# Reading a nanobody interface, one side chain at a time

An aspartate on a loop, followed directly by a proline and an alanine in a helix, places a negative charge beside a small nonpolar patch. It belongs to the target, a dinitrogenase iron-molybdenum cofactor biosynthesis domain-containing protein from Acidobacteriota.

Target sequence: MKRIAIPLVGGKFSEHFGGAEQFALVAVDETTKKPTSIEVTAAPPHARGAFPAWLRERRVDAVIVGGIGGRASSMFSAYGIDVVTGVAGGDPAVLATAYVAGELSSRGSRCEGGHLHDCDHHEHP

Starting nanobody sequence: QVQLQESGGGLVQAGGSLRLSCAASGSSVSTNVVTWYRQAPGKQREWVATMFTSGSVIYASSVEGRFTLSRDNAKNTVYLQMNSLKPEDTAVYYCNLTEGRSEYWGQGTQVTVSS

A model of the two together, with the target as the first chain:
């Protein structure tokens, strides 16, 4: 079973990880590729590093985002939590099942030496 | 303040149908995610179905094909149509709505399916 986190604002996928008001926490069966549980819950109070730590406590295996700051990305990497970037939208359960099925991958996440997409150095806290 | 009121539960024989309602006040069912859960005695709360703000619905595999989640925005109400009911569907059914940084629950409605 994989546990996937999707940041939300106003009940919809939020492209900006740090701005989340809520998270959809979707458990997906790796064999059937179907959700076994969905919980939509308030994000923790805003503080540096609060979201990655809070998601680690909930045993999240992956986070699906549009964009994410370098600190949060580094914390997820240190925790062994996969991060899928460059996602533009979709319902959380659809995104989570696509991830588990291997049908969702990072897009436009190459930030080394260039400005191909909105990279971390263009984001503000 | 947000309030949720479930209704429509009752006693029904196996194979029968019930329609549960979750009427919201102080918040909108069309702009927030609404989820149904159920809890049988001595068991942990189980996810049943979720309606996203787009109107898309995802069901637990145990109820898929038998239950249908819909909403009536004018009445600010979400409905769970439960068909082909089985004794294992016996539980208290809870409606949940999450708005911003807050989560709201109804008091629950009992569904009892006899064989």

Numbering runs sequentially along each chain, without an antibody scheme. All structures and outcomes here were computed, and none was measured at the bench.

That aspartate, target D91, initially faced the binder's CDR2 loop. The binder's framework lay along target residues P35 to I38, CDR1 met G11 and V40, and CDR3 reached Q22 and the loop around A43. Each design was made from the best one so far, called the parent, and compared with it.

## 1. I58Q and G100L

Binder I58, in CDR2, packed against target P35, I38 and A93, while G100, in CDR3, hydrogen-bonded to target Q22 through its backbone. Basically, the pair pushed predicted binding sharply downward. No reliable pose emerged. Either a polar amide on a nonpolar patch or a side chain replacing glycine could have been responsible.

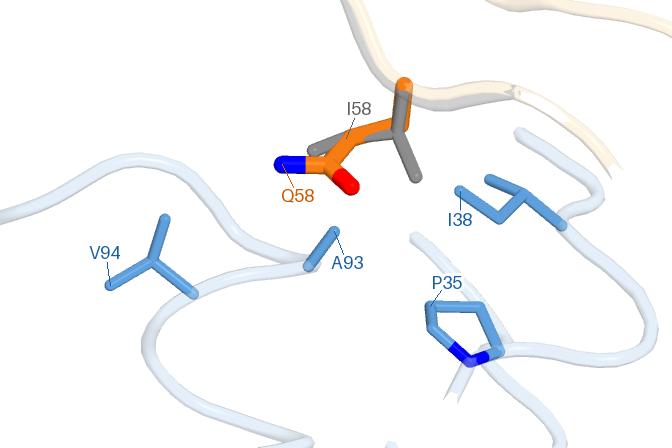
I58Q overlaid on the parent's pose near P35, I38 and A93, with the old side chain gray, the new one orange and target residues blue. Dashes in these pictures mark polar contacts in a single prediction; the text counts only contacts that most of the models share.

## 2. V33L and T50F

Binder V33, in CDR1, rested on target G11 and V40, and T50, in CDR2, on target I38. Next to the parent, this variant was predicted to bind far worse. The model could not place it with confidence. Both mutations added bulk, suggesting crowding, though this design could not separate them.

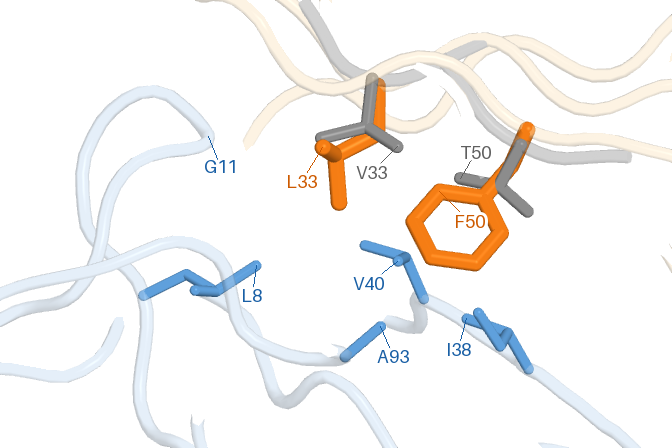
V33L and T50F overlaid on the parent's pose near target G11, I38 and V40.

## 3. V57A and T98V

Binder V57, in CDR2, had no consistent target contact. T98, in CDR3, packed on target Q22 and V40 and hydrogen-bonded to the V40 backbone. Together, the mutations presumably made the binder superior to its parent, and this design became the new parent.

A57 also lacked steady contact. V98 lost the hydrogen bond but extended its packing to target T41. Binder R101 gained a bond to the target A20 backbone, and binder E103 engaged T41 and A42. Swapping a hydroxyl for a methyl may have seated CDR3 better, although V57A could also have contributed.

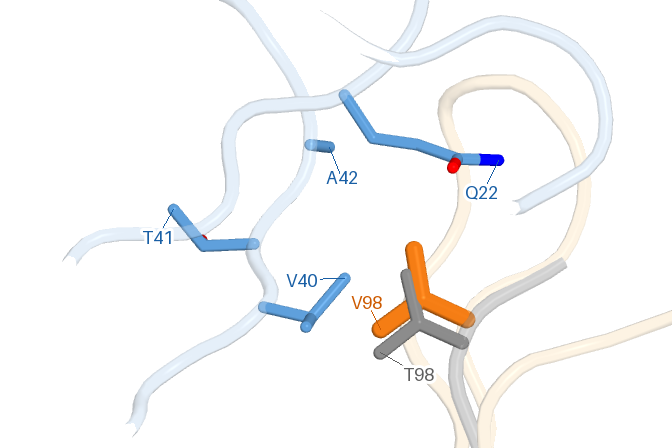
T98V beside target Q22, V40, T41 and A42.

## 4. V98A

Binder V98 lay against target Q22, V40 and T41. Given V98A, the model expected diminished binding. Alanine formed a backbone hydrogen bond to Q22 but packed only on V40. Valine's branches probably filled space that a lone methyl could not.

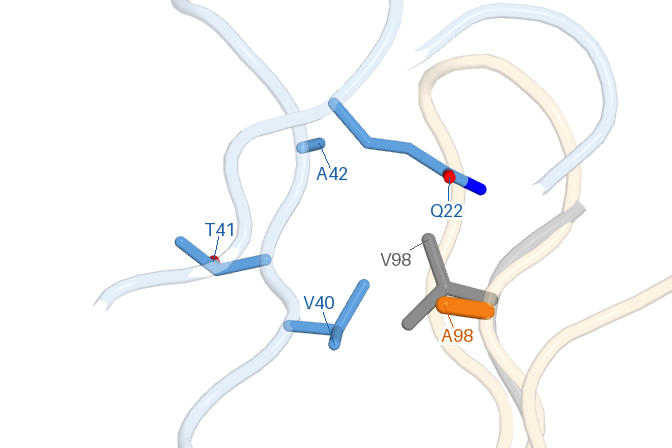
V98A with target Q22, V40, T41 and A42.

## 5. T53S

Binder T53, in CDR2, packed on target G11. In terms of predicted binding, T53S was a large step backward, leaving no dependable pose. Serine keeps the hydroxyl but lacks the methyl, so threonine's branched shape likely mattered against this loop.

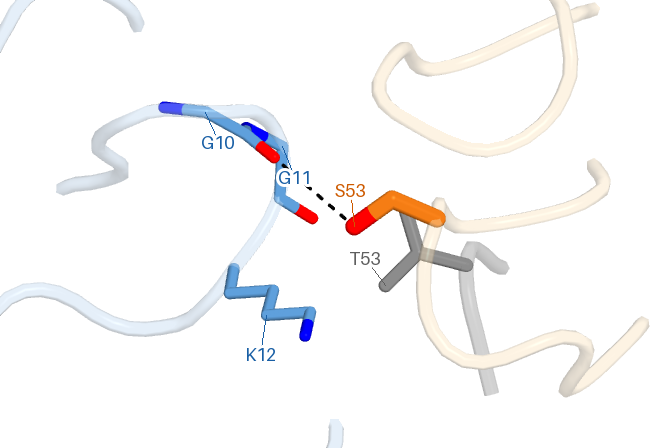
T53S beside target G10, G11 and K12.

## 6. T50F

In this parent, binder T50 only grazed target I38. On its own, T50F drove predicted binding steeply down. The complex could not be modelled confidently. A light contact need not mean spare room, and the ring was probably too large.

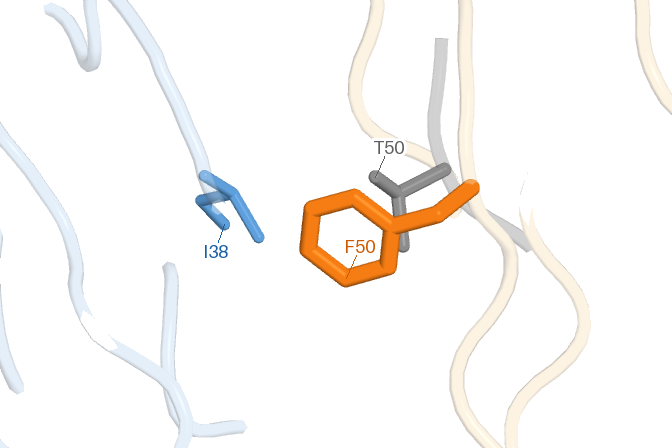
T50F next to target I38.

## 7. E99V

Binder E99, in CDR3, made only glancing contact with target Q22. Compared with the parent, the E99V variant was predicted to bind better, and it was carried forward.

Valine hardly reached Q22 either, but binder T53 gained packing on target K12, and binder V98 a backbone hydrogen bond to Q22. The effect seemed indirect: losing a negative charge or adding a strand-favoring residue may have settled CDR3.

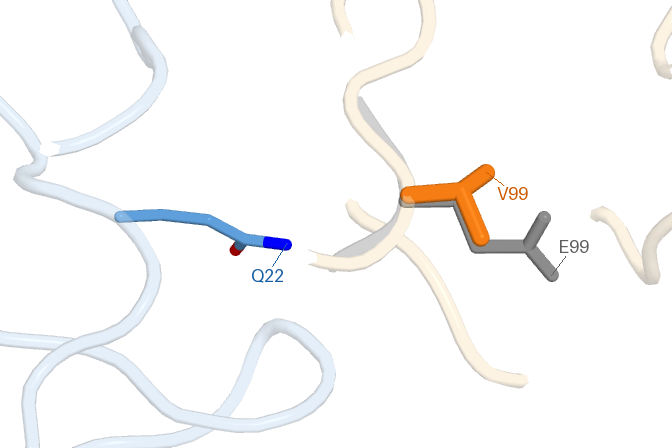
E99V near target Q22.

## 8. G100L and E103S

Binder G100 bonded to target Q22 through its backbone. E103, also in CDR3, packed on target T41 and hydrogen-bonded to both T41 and the A42 backbone. The double mutation presumably left the binder far inferior to the parent, with no trustworthy pose. Leucine may have distorted the loop, or serine may have fallen short of glutamate's partners. G100L was never tested alone.

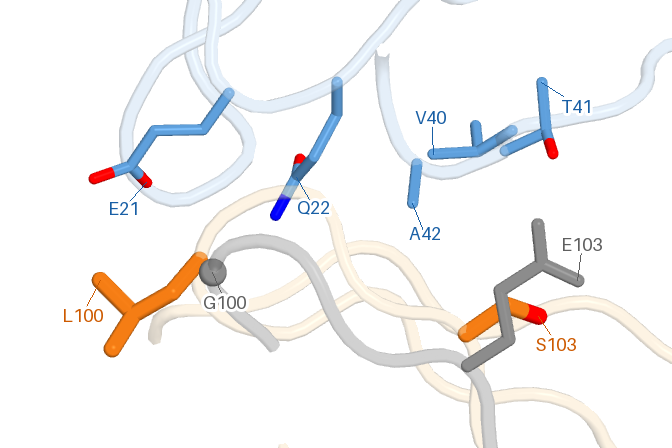
E103S and G100L overlaid on the parent's pose near target Q22, T41 and A42.

## 9. F52Y

Binder F52, in CDR2, covered target D91, P92 and A93. Given F52Y, the model expected greatly diminished binding.

Tyrosine still packed on D91 and P92 and hydrogen-bonded to the A93 backbone. However, binder T53 lost target K12, and the bonds from binder S54 to D91 and binder V98 to Q22 disappeared. Accommodating the hydroxyl may have shifted the binder at its neighbors' expense.

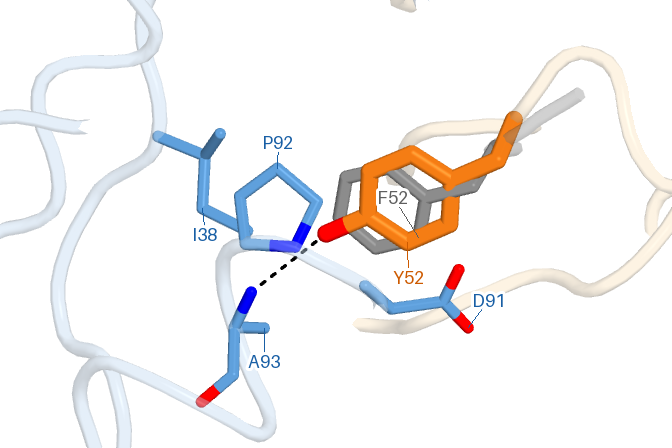
F52Y among target I38, D91, P92 and A93.

## 10. F52Q and I58T

Binder F52 sat on target D91, P92 and A93, and binder I58 on target P35 and A93. For predicted binding, the pair was a step backward.

Q52 kept D91 and bonded to the A93 backbone but lost P92, while T58 packed on P35 and I38. Binder Y37 moved its hydrogen bond from target I38 to E39, binder W47 left P35, and binder S56 lost D91. Reduced nonpolar coverage was a plausible cause, from either mutation or both.

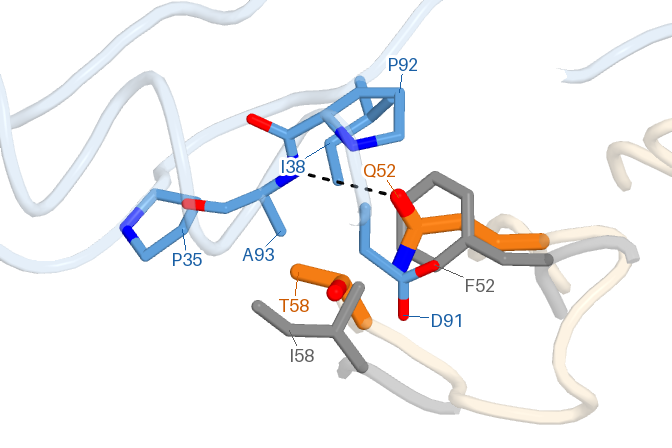
F52Q and I58T with target P35, I38, D91, P92 and A93.

## 11. T53Q

Binder T53 now touched both target G11 and K12. Basically, T53Q sent predicted binding far downward. Glutamine kept K12 but lost G11, suggesting that a long, flexible side chain could not nestle against the loop as threonine did.

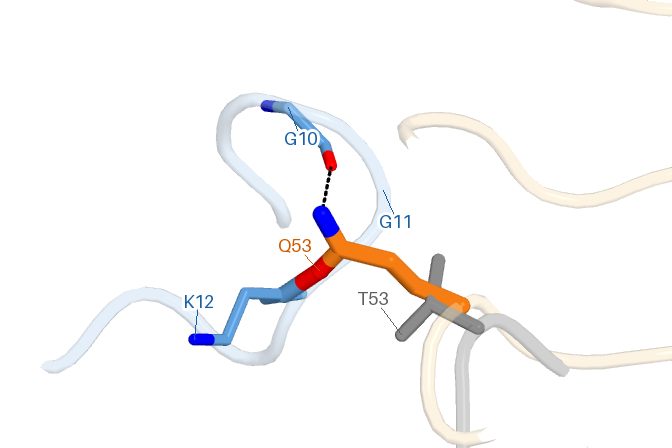
T53Q alongside target G10, G11 and K12.

## 12. T53N

This mutation replaced the same binder threonine, packed on target G11 and K12. Next to the parent, the T53N variant was predicted to bind worse, though less drastically than the serine or glutamine variants.

Asparagine kept both neighbors and hydrogen-bonded to the target G10 backbone. Binder R101 gained a bond to target H46, while binder V98 lost its bond to Q22. These contacts did not clearly explain the decline, but threonine's shape again seemed preferred.

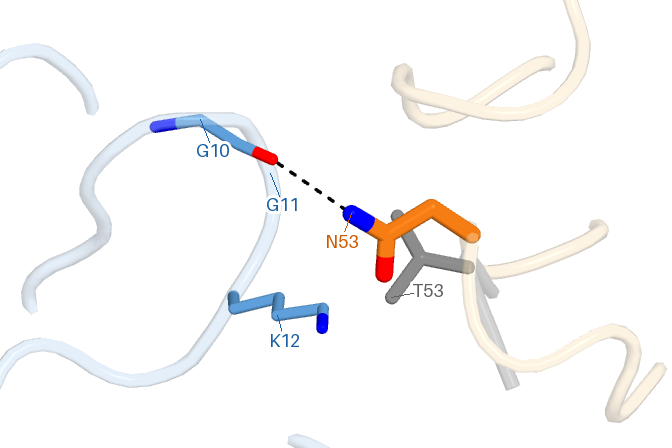
T53N facing target G10, G11 and K12.

## 13. S54F

Binder S54, in CDR2, hydrogen-bonded to target D91. S54F presumably made the binder much inferior to the parent, and no convincing pose was found. Phenylalanine offers a carboxylate no hydrogen-bond donor, and its bulk may also have crowded the site.

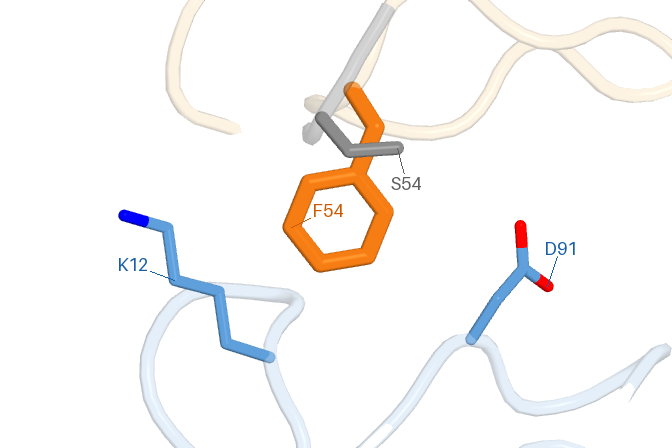
S54F near target K12 and D91.

## 14. F52Y and T53S

Binder F52 packed on target D91 through A93, and binder T53 on target G11 and K12. Given both mutations, the model expected much weaker binding and settled on no reliable arrangement. Each had been unfavorable alone, and there was no sign that the smaller serine compensated for the larger tyrosine.

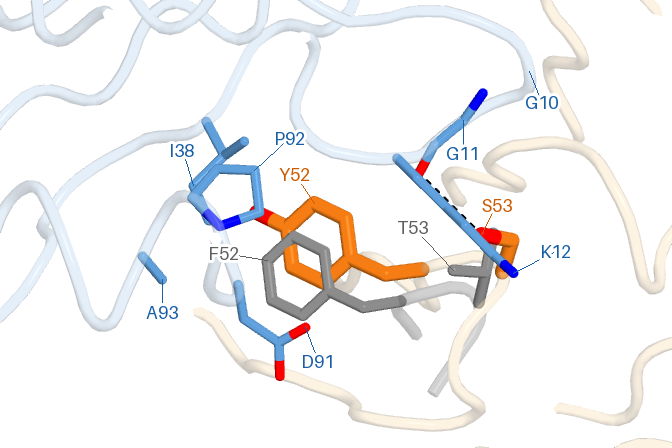
F52Y and T53S with target G11, K12, D91, P92 and A93.

## 15. V33M

Binder V33 lay against target G11 and V40. In terms of predicted binding, V33M was a major setback, yielding no credible pose. Methionine is also nonpolar, so its greater length or lack of branching was the likelier problem.

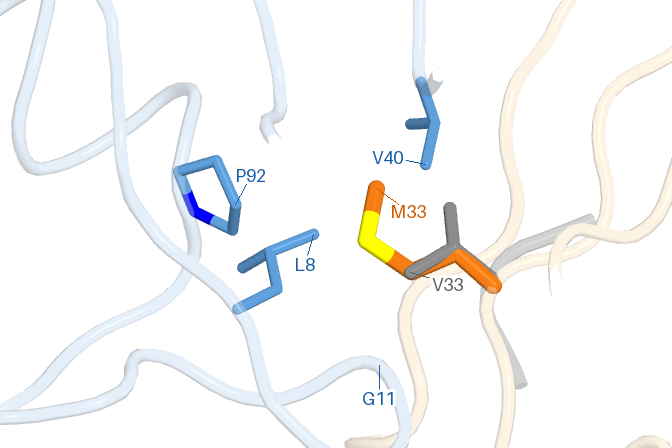
V33M among target L8, G11, V40 and P92.

## 16. V33K and V98I

Binder V33 contacted target G11 and V40. Binder V98 packed on target Q22, V40, T41 and A42, with a backbone bond to Q22. The pair pushed predicted binding far down, and placement became uncertain. Lysine brought length and charge to an apparently tight spot, so isoleucine at 98 could not be judged separately.

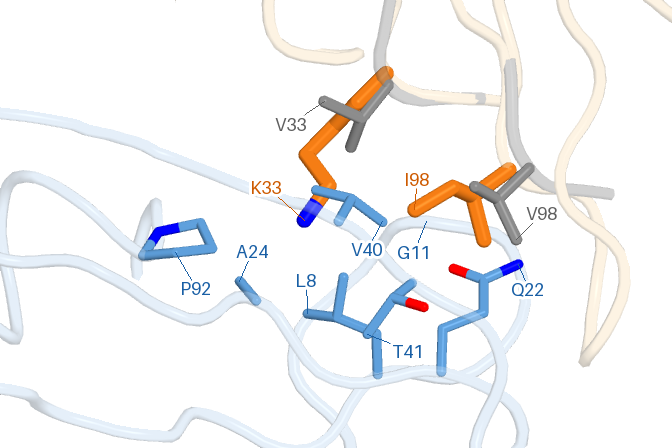
V98I and V33K overlaid on the parent's pose near target G11, Q22, V40 and T41.

## 17. S56P

Binder S56, in CDR2, hydrogen-bonded to target D91. Next to the parent, the S56P variant was predicted to bind about equally well, and the parent was retained.

Proline made no steady contact, and binder S54 also lost D91. Binder F52 moved from target D91 and A93 to A24 and V40, while binder I58 gained target I38. New nonpolar packing may have offset the lost hydrogen bonds.

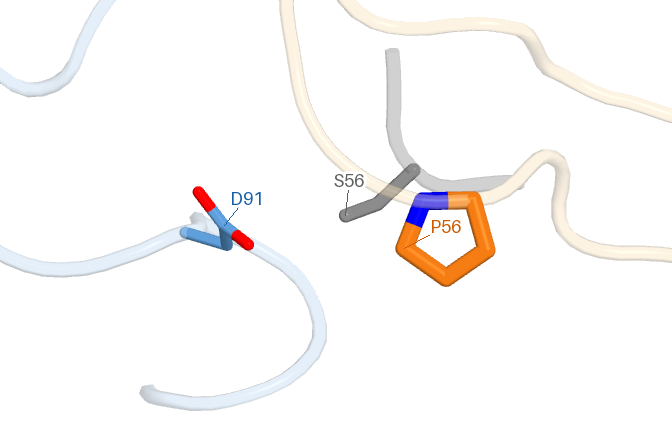
S56P beside target D91.

## 18. T31Y

Binder T31, in CDR1, brushed target G10 and G11. T31Y presumably made the binder inferior to the parent. Tyrosine only skimmed G10, so the larger ring added no real packing, but the contacts left the decline unexplained.

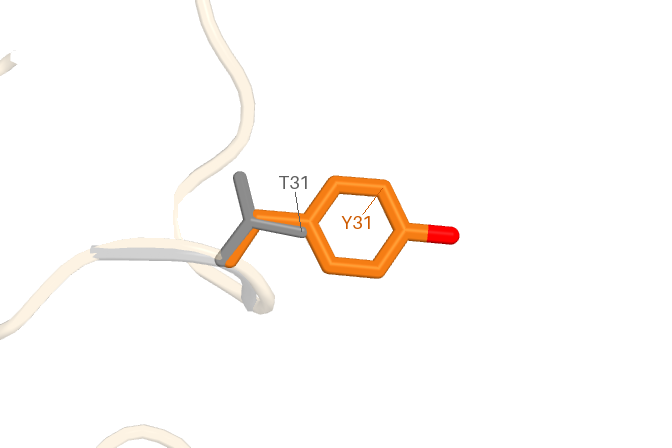
T31Y, with no target residue close enough to be drawn.

## 19. T50R

Binder T50 packed on target I38. Given T50R, the model expected severely diminished binding. The binder adopted a different pose, with arginine just brushing target L104. Like phenylalanine, arginine was probably too large for the original position, and its charge would have suited I38 poorly.

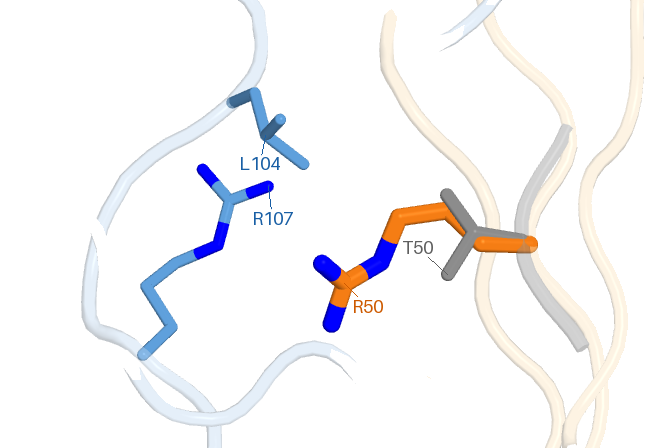
T50R near target L104 and R107, with the parent laid onto the new pose.

## What this target wants from a binder

The best design came from design 7 and carried V57A, T98V and E99V. Its interface was modelled confidently, and it was predicted to bind far better than the starting nanobody.

Final nanobody sequence: QVQLQESGGGLVQAGGSLRLSCAASGSSVSTNVVTWYRQAPGKQREWVATMFTSGSAIYASSVEGRFTLSRDNAKNTVYLQMNSLKPEDTAVYYCNLVVGRSEYWGQGTQVTVSS

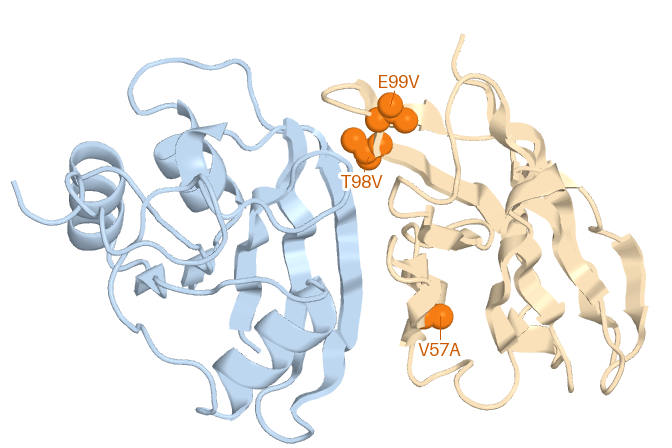
The final complex, with the target pale blue, the binder pale orange and side chains that differ from the start as orange spheres.

In CDR3, the predictions favored valine at binder position 98, against target Q22 and V40 through A42, and valine over glutamate at 99. Binder G100, R101 and E103 supplied hydrogen bonds nearby, though their individual importance was not established. Neither was that of framework Y37 and W47, which lay along target P35 to I38.

In CDR1 and CDR2, the predictions favored compact, branched side chains: binder V33 against target G11 and V40, T50 against I38, and T53 against G11 and K12. The nonpolar patch at target P35, P92 and A93 appeared to suit binder F52 and I58. Beside target D91, serine was preferred to phenylalanine at binder position 54, while 56 tolerated proline.

The predictions argued against extra bulk at binder positions 31, 33, 50 and 54, against trimming 53 or 98, and against adding a hydroxyl to F52. Close fit appeared to matter most, since a new hydrogen bond did not rescue designs that lost packing.